# Nanobody swaps against the head-to-tail stopper

Target, the head-to-tail stopper: MNAVVRKARKKPVDIEFMVWPGGAASATPVINWVLEMGGTARWREADATLPELITIDTLEGTMQASPGDVIIRGVEGEFYPCKPGIFRKTYDILEED

Starting nanobody, numbered sequentially along its chain: QVQLQESGGGLVQPGGSLRLSCAASGFTVSNALMGWFRQAPGKEREFVAASIESLGFTNYADSVKGRFTISTDNAKNTVYLQMNSLNSGDTAVYYCAAGPILRSRSSSPESYDYWGQGTQVTVSS

Predicted structure:
């Protein structure tokens, strides 16, 4: 009848990611990566009211990344931004191939 | 105008400890790949440790794992290398380095664009 809090643990899966430190030049590799995977991404210059952003248009919606964000490609091929603080708590970086 | 300045080197007895400091200016250390390398006379430069503080990443050479610790003080924009249980094999000039996140492996010198002048660590009996 009533909902209760239950516990679960995520299955360990590898994801892909890039870090965008900010700026147009550093945005280019991120945009190219999204385009290669079938998405659309654009860098938007800062103006008087809004900061610079990368916008990512996917079949599932539009996502935005701020300077310093991690852009993740999830297991379903979805792109989403992740704050670096959250990333450090939830992922280990893999260096070996 | 990126600048890196190492300090804290010196003469130490085997089994002793030293803490190296790398003060940085012109960028924020927590958002960069920061590395420590060392070079002994007549040898090639060797990877010691690396970190990306904002992402919680650290990497250590096998020869120093468990004895050395890389850490960061964001308020001082400074990276440290705590070196414990030093032995004669640790004698070298130690260099601090900085580079962009995830260009290449953290252990590769090619990942780093900026290098300090070095600080001498001498472990003598």
């Amino acid at each position: 009848m009533n909902a209760v809090v239950r516990k679960a643990r995520k299955k360990p899966v590898d994801i892909e990611f890039m870090v965008w430190p900010g700026g147009a030049a550093s945005a280019t590799p991120v945009i190219n990566w999204v385009l290669e995977m079938g998405g659309t991404a654009r860098w938007r210059e800062a103006d008087a009211t809004l900061p610079e952003l990368i916008t990512i248009d996917t079949l599932e919606g539009t996502m935005q990344a701020s300077p310093g964000d991690v852009i993740i490609r999830g297991v379903e091929g979805e792109f989403y931004p992740c704050k670096p603080g959250i990333f450090r708590k939830t992922y280990d970086i893999l260096e070996e191939d | 105008q990126v600048q890196l300045q190492e300090s804290g080197g010196g003469l130490v007895q085997p089994g002793g400890s030293l803490r190296l400091s790398c003060a940085a200016s012109g960028f924020t250390v927590s958002n960069a790949l920061m590395g420590w390398f060392r070079q002994a006379p007549g040898k090639e430069r060797e990877f010691v440790a690396a970190s990306i503080e904002s992402l919680g990443f650290t990497n250590y050479a096998d020869s120093v794992k468990g004895r050395f610790t890389i850490s960061t003080d964001n308020a001082k924009n400074t990276v440290y290398l705590q070196m414990n249980s030093l032995n004669s094999g640790d004698t070298a000039v130690y260099y601090c380095a900085a580079g962009p996140i995830l260009r290449s492996r953290s252990s590769s010198p090619e990942s780093y664009d900026y290098w300090g002048q070095g600080t001498q660590v001498t472990v003598s009996s």

Every structure and outcome here is a computed prediction, and nothing has been measured.

## CDR3 and CDR2 at the target surface

What does I101->V do in the binder's CDR3?

Prediction: A gain, making this mutant the baseline. I101 rests on target V19, whereas V101, one carbon smaller, meets M18 in a shifted pose. Binder N31 picks up target P21 and G68, and binder R103 reaches M18, although binder E53 gives up its salt bridge and hydrogen bond to target R88. The smaller side chain may let the loop sit more comfortably.

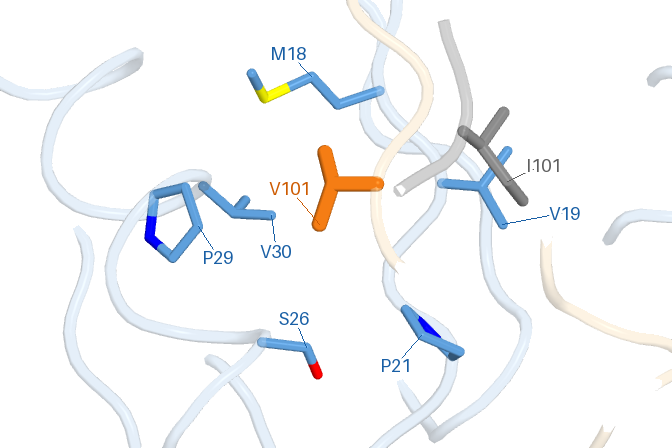
I101->V near target M18 and V19, the old binder overlaid on the new pose, with the old side chain gray, the new orange and target residues blue. These views use one predicted model apiece and draw its polar contacts as dashes; the text counts only contacts that most of the models share.

How does S54->A/F57->L/R105->H, spanning CDR2 and CDR3, fare?

Prediction: A large loss, with no reliable pose. In the baseline, binder S54 only grazes the target, F57 lies against target I93 and E95, and R105 against the acidic E96 and D97. Losing the aromatic ring or the long positive side chain could matter, but the effects cannot be separated.

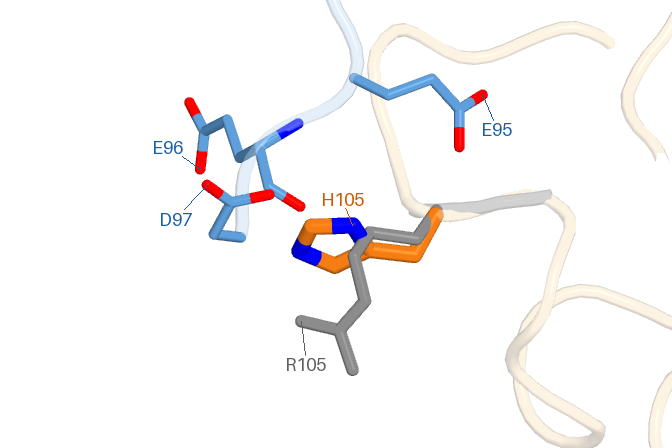
R105->H by target E95, E96 and D97, overlaid on the baseline pose.

What about L55->Y/F57->W in CDR2?

Prediction: The loss is large, and the binder cannot be placed with confidence. Its L55 normally nestles among target P84, F87 and I93, with F57 alongside. Both replacements are bulkier and may crowd this hydrophobic patch.

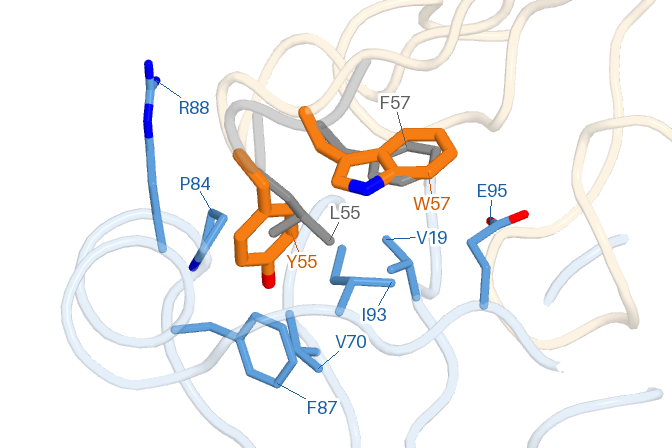
L55->Y/F57->W near target P84, F87 and I93, overlaid on the baseline pose.

How does L55->E fare on its own?

Prediction: It brings a large loss and no dependable pose. Glutamate puts a charge where leucine meets the nonpolar target residues P84, F87 and I93, which probably cannot repay the cost of stripping away its water.

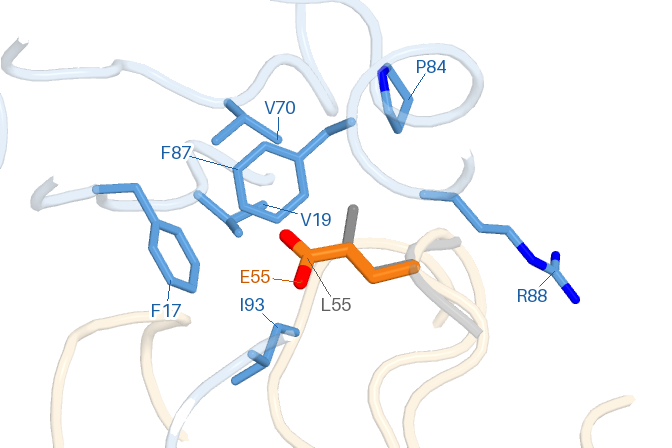
L55->E near target P84, F87 and I93, overlaid on the baseline pose.

What follows from S106->N in CDR3?

Prediction: A loss, with the pose left uncertain. Binder S106 hydrogen-bonds to target E95 through both backbone and side chain. Asparagine is polar too, but its longer reach may not suit that geometry.

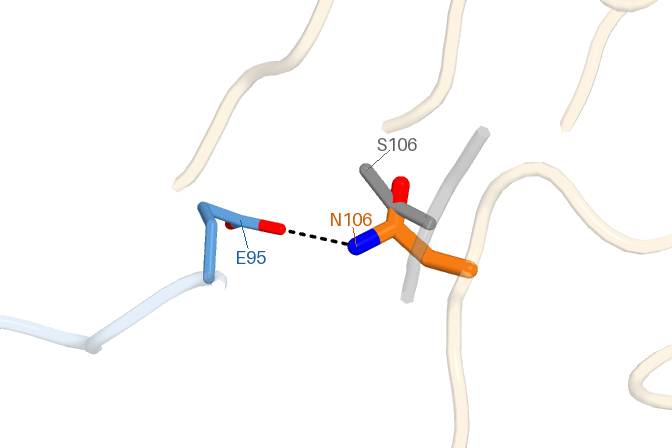
S106->N beside target E95.

How does S54->L/L55->R/R103->Q compare with the baseline?

Prediction: This mutant suffers a large loss and finds no convincing pose. The swaps add bulk at binder 54, charge the side chain facing target P84, F87 and I93, and replace the arginine lying on target M18. The charge at 55 is a plausible culprit, given the glutamate result, but is not isolated.

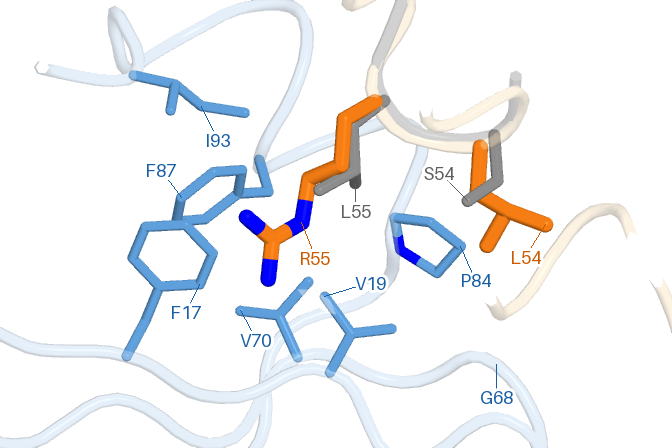
S54->L/L55->R near target P84, F87 and I93, overlaid on the baseline pose.

## Around target P21 and the I93 patch

What happens with N31->P/P100->L, in CDR1 and CDR3?

Prediction: Essentially no change, so the baseline stays. Proline at binder 31 keeps asparagine's contacts with target P21 and G68, and leucine at 100 only skims V19, P21 and S26, as proline does. Binder R103 leaves target M18 with no evident net cost.

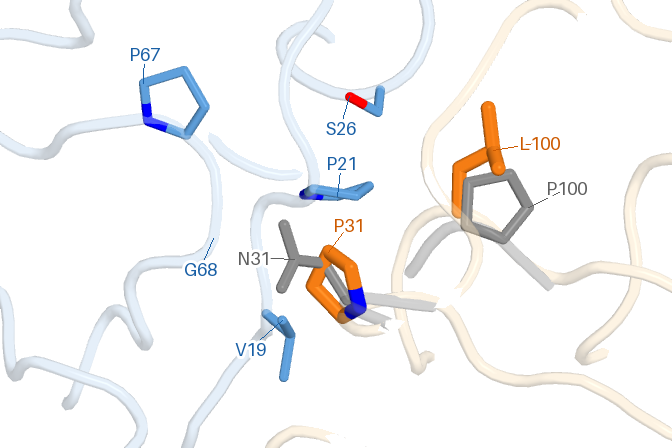
N31->P/P100->L near target V19, P21, S26 and G68.

What is the effect of F57->R in CDR2?

Prediction: A large loss, without a trustworthy pose. Arginine might seem a match for the acidic target E95, but phenylalanine also covers the hydrophobic I93. That flat, nonpolar surface appears to be worth more than a complementary charge.

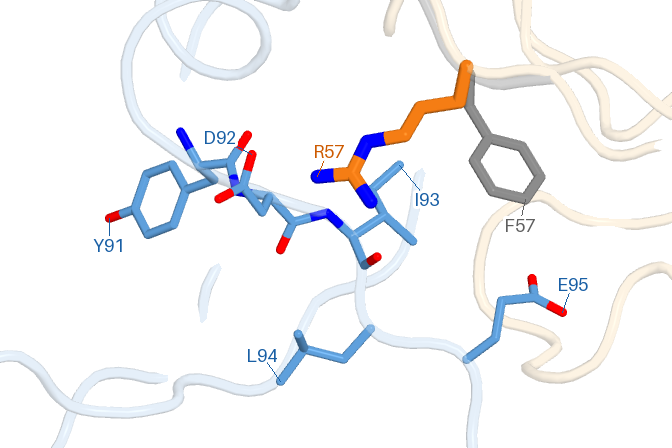
F57->R near target I93 and E95, overlaid on the baseline pose.

And F57->L/S107->G?

Prediction: The result is a large loss, with the binder's placement unresolved. Leucine stays hydrophobic but offers target I93 and E95 no ring, while glycine may loosen CDR3 where S107 brushes E95. Either swap could be responsible.

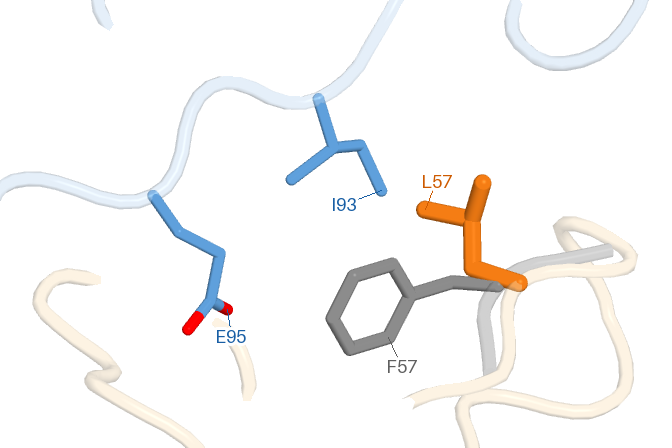
F57->L near target I93 and E95, overlaid on the baseline pose.

How does N31->P/S54->A turn out?

Prediction: It is about level with the baseline and is not kept. Binder P31 holds target P21 but lets go of G68, and A54 stays at the fringe of P84 and R88. This tolerance suggests that F57->L or R105->H, rather than S54->A, drove the earlier triple mutant's loss.

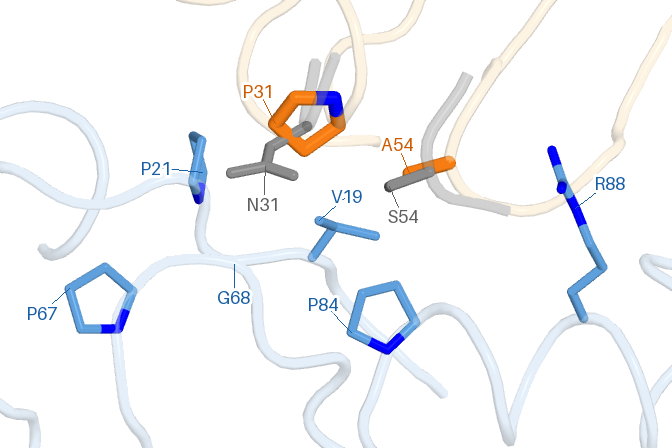
N31->P/S54->A near target P21, G68, P84 and R88.

What does E53->Y/L55->F do to CDR2?

Prediction: It causes a large loss, and no credible pose emerges. Binder E53 hardly reaches target R88 in the baseline, while L55 sits against P84, F87 and I93. Phenylalanine keeps 55 nonpolar, so shape may matter there too, though the tyrosine could share the blame.

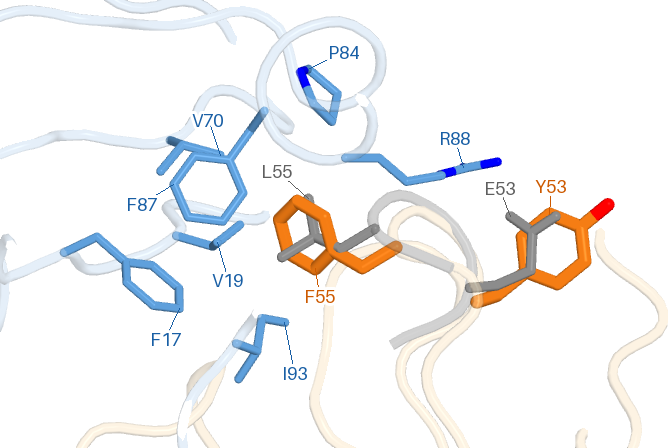
E53->Y/L55->F near target P84, F87, R88 and I93.

## The target's E16–V19 strand and acidic tail

What comes of N31->A/L102->V, in CDR1 and CDR3?

Prediction: A large gain, and the mutant becomes the baseline. Binder A31 keeps target P21 and drops G68. Where L102 leans on target F17, V102 lies against V19 and forms a backbone-to-backbone hydrogen bond with it. Valine favors an extended backbone, which may help CDR3 pair with the target strand, though neither swap is tested alone.

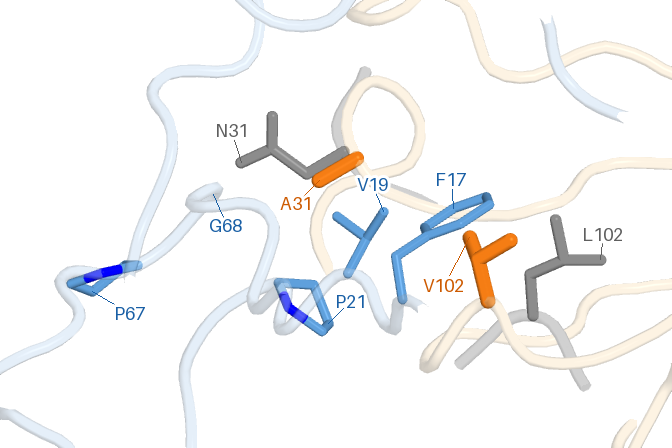
N31->A/L102->V near target F17, V19 and P21.

How does S54->N/V101->I fare?

Prediction: The loss is large, though the contacts differ little. Binder 54 remains marginal to target P84 and R88, and I101 keeps valine's M18 and P29 contacts but not S26. That explains little, but the direction agrees with the earlier preference for valine over isoleucine.

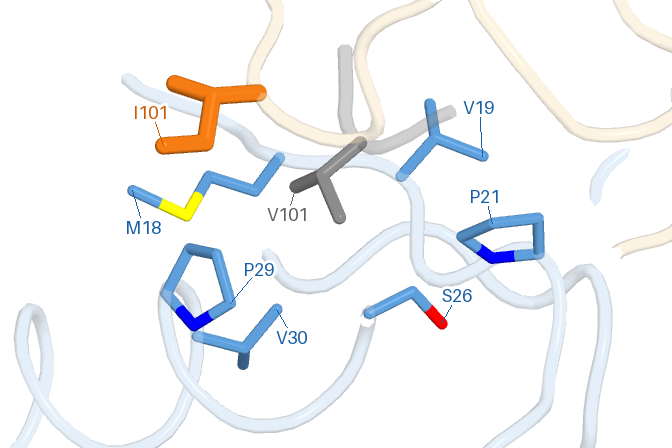
V101->I near target M18, S26 and P29.

What does R105->Y do in CDR3?

Prediction: It gives a loss. Arginine lies along target E96 and D97 and forms a salt bridge with D97, whereas tyrosine rests on E95 and E96 without one. Nearby, binder V101 trades target M18 and P29 for packing and a backbone hydrogen bond with V19. Leaving the acidic tail without a positive partner may be the cost.

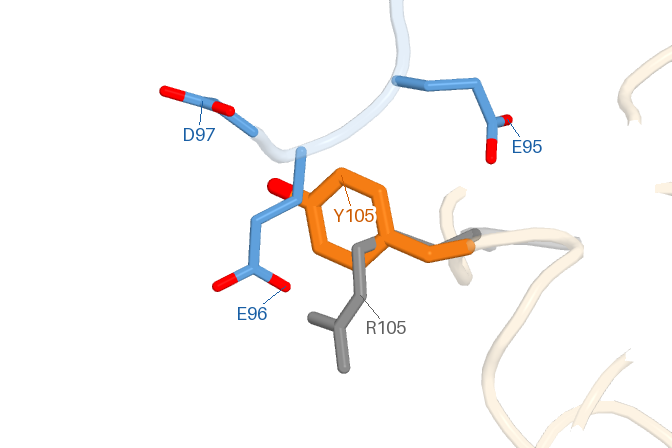
R105->Y by target E95, E96 and D97.

What about P100->L/S104->G/S108->R, all in CDR3?

Prediction: A gain, and these swaps join the baseline. In a shifted pose, binder L100 reaches target P29, G104 remains peripheral, and R108 forms a salt bridge with D97, where serine had no steady contact. Binder T28, A31 and I52 pick up target P21, V19 and F17 respectively, while S106 loses a backbone hydrogen bond to E95. The extra charge suits the acidic tail, but the credit belongs to the set.

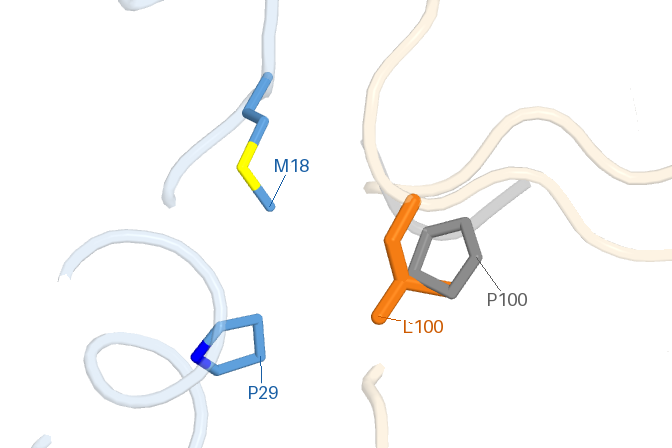
P100->L near target M18 and P29, the old binder overlaid on the new pose.

How does A31->L/V101->Y compare?

Prediction: A large loss results. Binder L31 exchanges target V19 for G68, and Y101 exchanges W33 for P29 while keeping M18. The pose moves, pulling binder T28 off target P21 and I52 off F17 and I93, despite new hydrogen bonds to E95. The larger side chains may push the binder out of its seat.

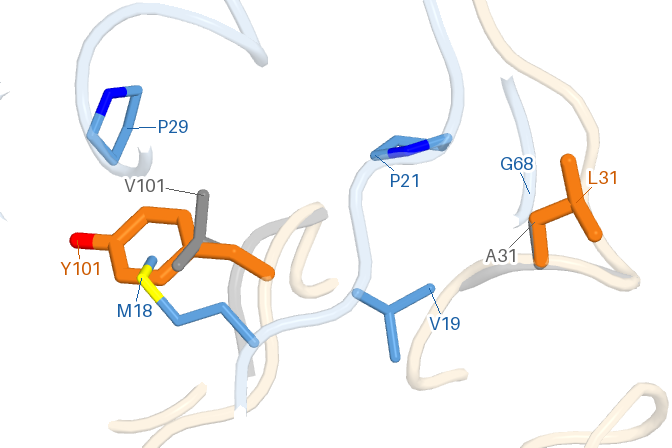
A31->L/V101->Y near target M18, V19, P21 and P29, the old binder overlaid on the new pose.

What happens with E53->S/S54->A/G99->A/R105->Y, across CDR2 and CDR3?

Prediction: This mutant shows a gain and takes over as the baseline. Binder 53 and 99 have no steady target contact before or after, and 54 only grazes V19. Y105 covers target L94 through D97 as arginine does, minus the hydrogen bond to E96 and salt bridge to D97, and binder S106 loses a backbone bond to E95. The contacts do not explain the gain. Tyrosine may be tolerable now because binder R108 supplies a positive partner for D97.

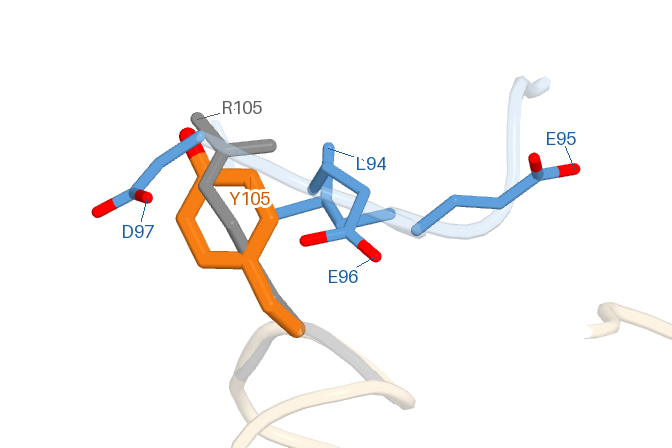
R105->Y along target L94, E95, E96 and D97.

What is the effect of V101->F in CDR3?

Prediction: A large loss. Phenylalanine touches target M18 and W33 just as valine does, but binder R103 loses its salt bridge to target E16, while binder N59 gains a hydrogen bond to the E95 backbone. The ring may be too bulky for the neighboring loop to stay in place.

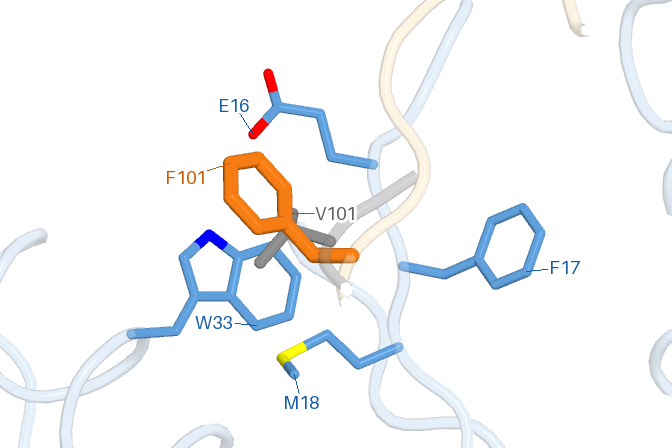
V101->F near target E16, M18 and W33.

## The whole interface

The best design is the E53->S/S54->A/G99->A/R105->Y mutant, which also carries I101->V, N31->A/L102->V and P100->L/S104->G/S108->R. It shows a large predicted gain over the start, with a confidently modelled interface.

Final sequence: QVQLQESGGGLVQPGGSLRLSCAASGFTVSAALMGWFRQAPGKEREFVAASISALGFTNYADSVKGRFTISTDNAKNTVYLQMNSLNSGDTAVYYCAAALVVRGYSSRPESYDYWGQGTQVTVSS

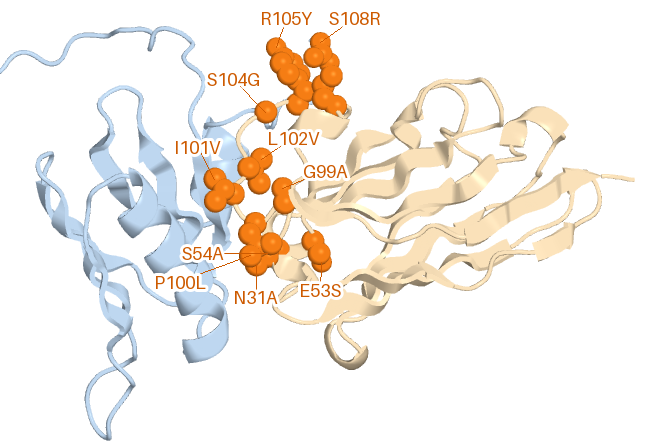
The final complex, with the target pale blue, the binder pale orange and side chains that differ from the start as orange spheres.

What does this target want from a binder?

The predictions favor a hydrophobic CDR2, with L55 against target F17, V19, P84 and F87, and I52 and the F57 ring on I93. Along the target strand they favor compact side chains: binder A31 on V19 and P21, V101 on M18 and W33, and V102, whose backbone pairs with F17 in the final model. Binder L100 adds packing on target P29.

The target's acidic residues suit positive and polar partners: binder R103 for E16, R108 for D97, and S106 and S107 hydrogen-bonding along L94 to E96. Tyrosine at 105 appears in a predicted gain only with R108 present.

The predictions argue against charge at binder 55 or 57, anything larger than valine at 101, and asparagine at 106. Every mutant that replaces L55 or F57 shows a large predicted loss, so both are best left in place.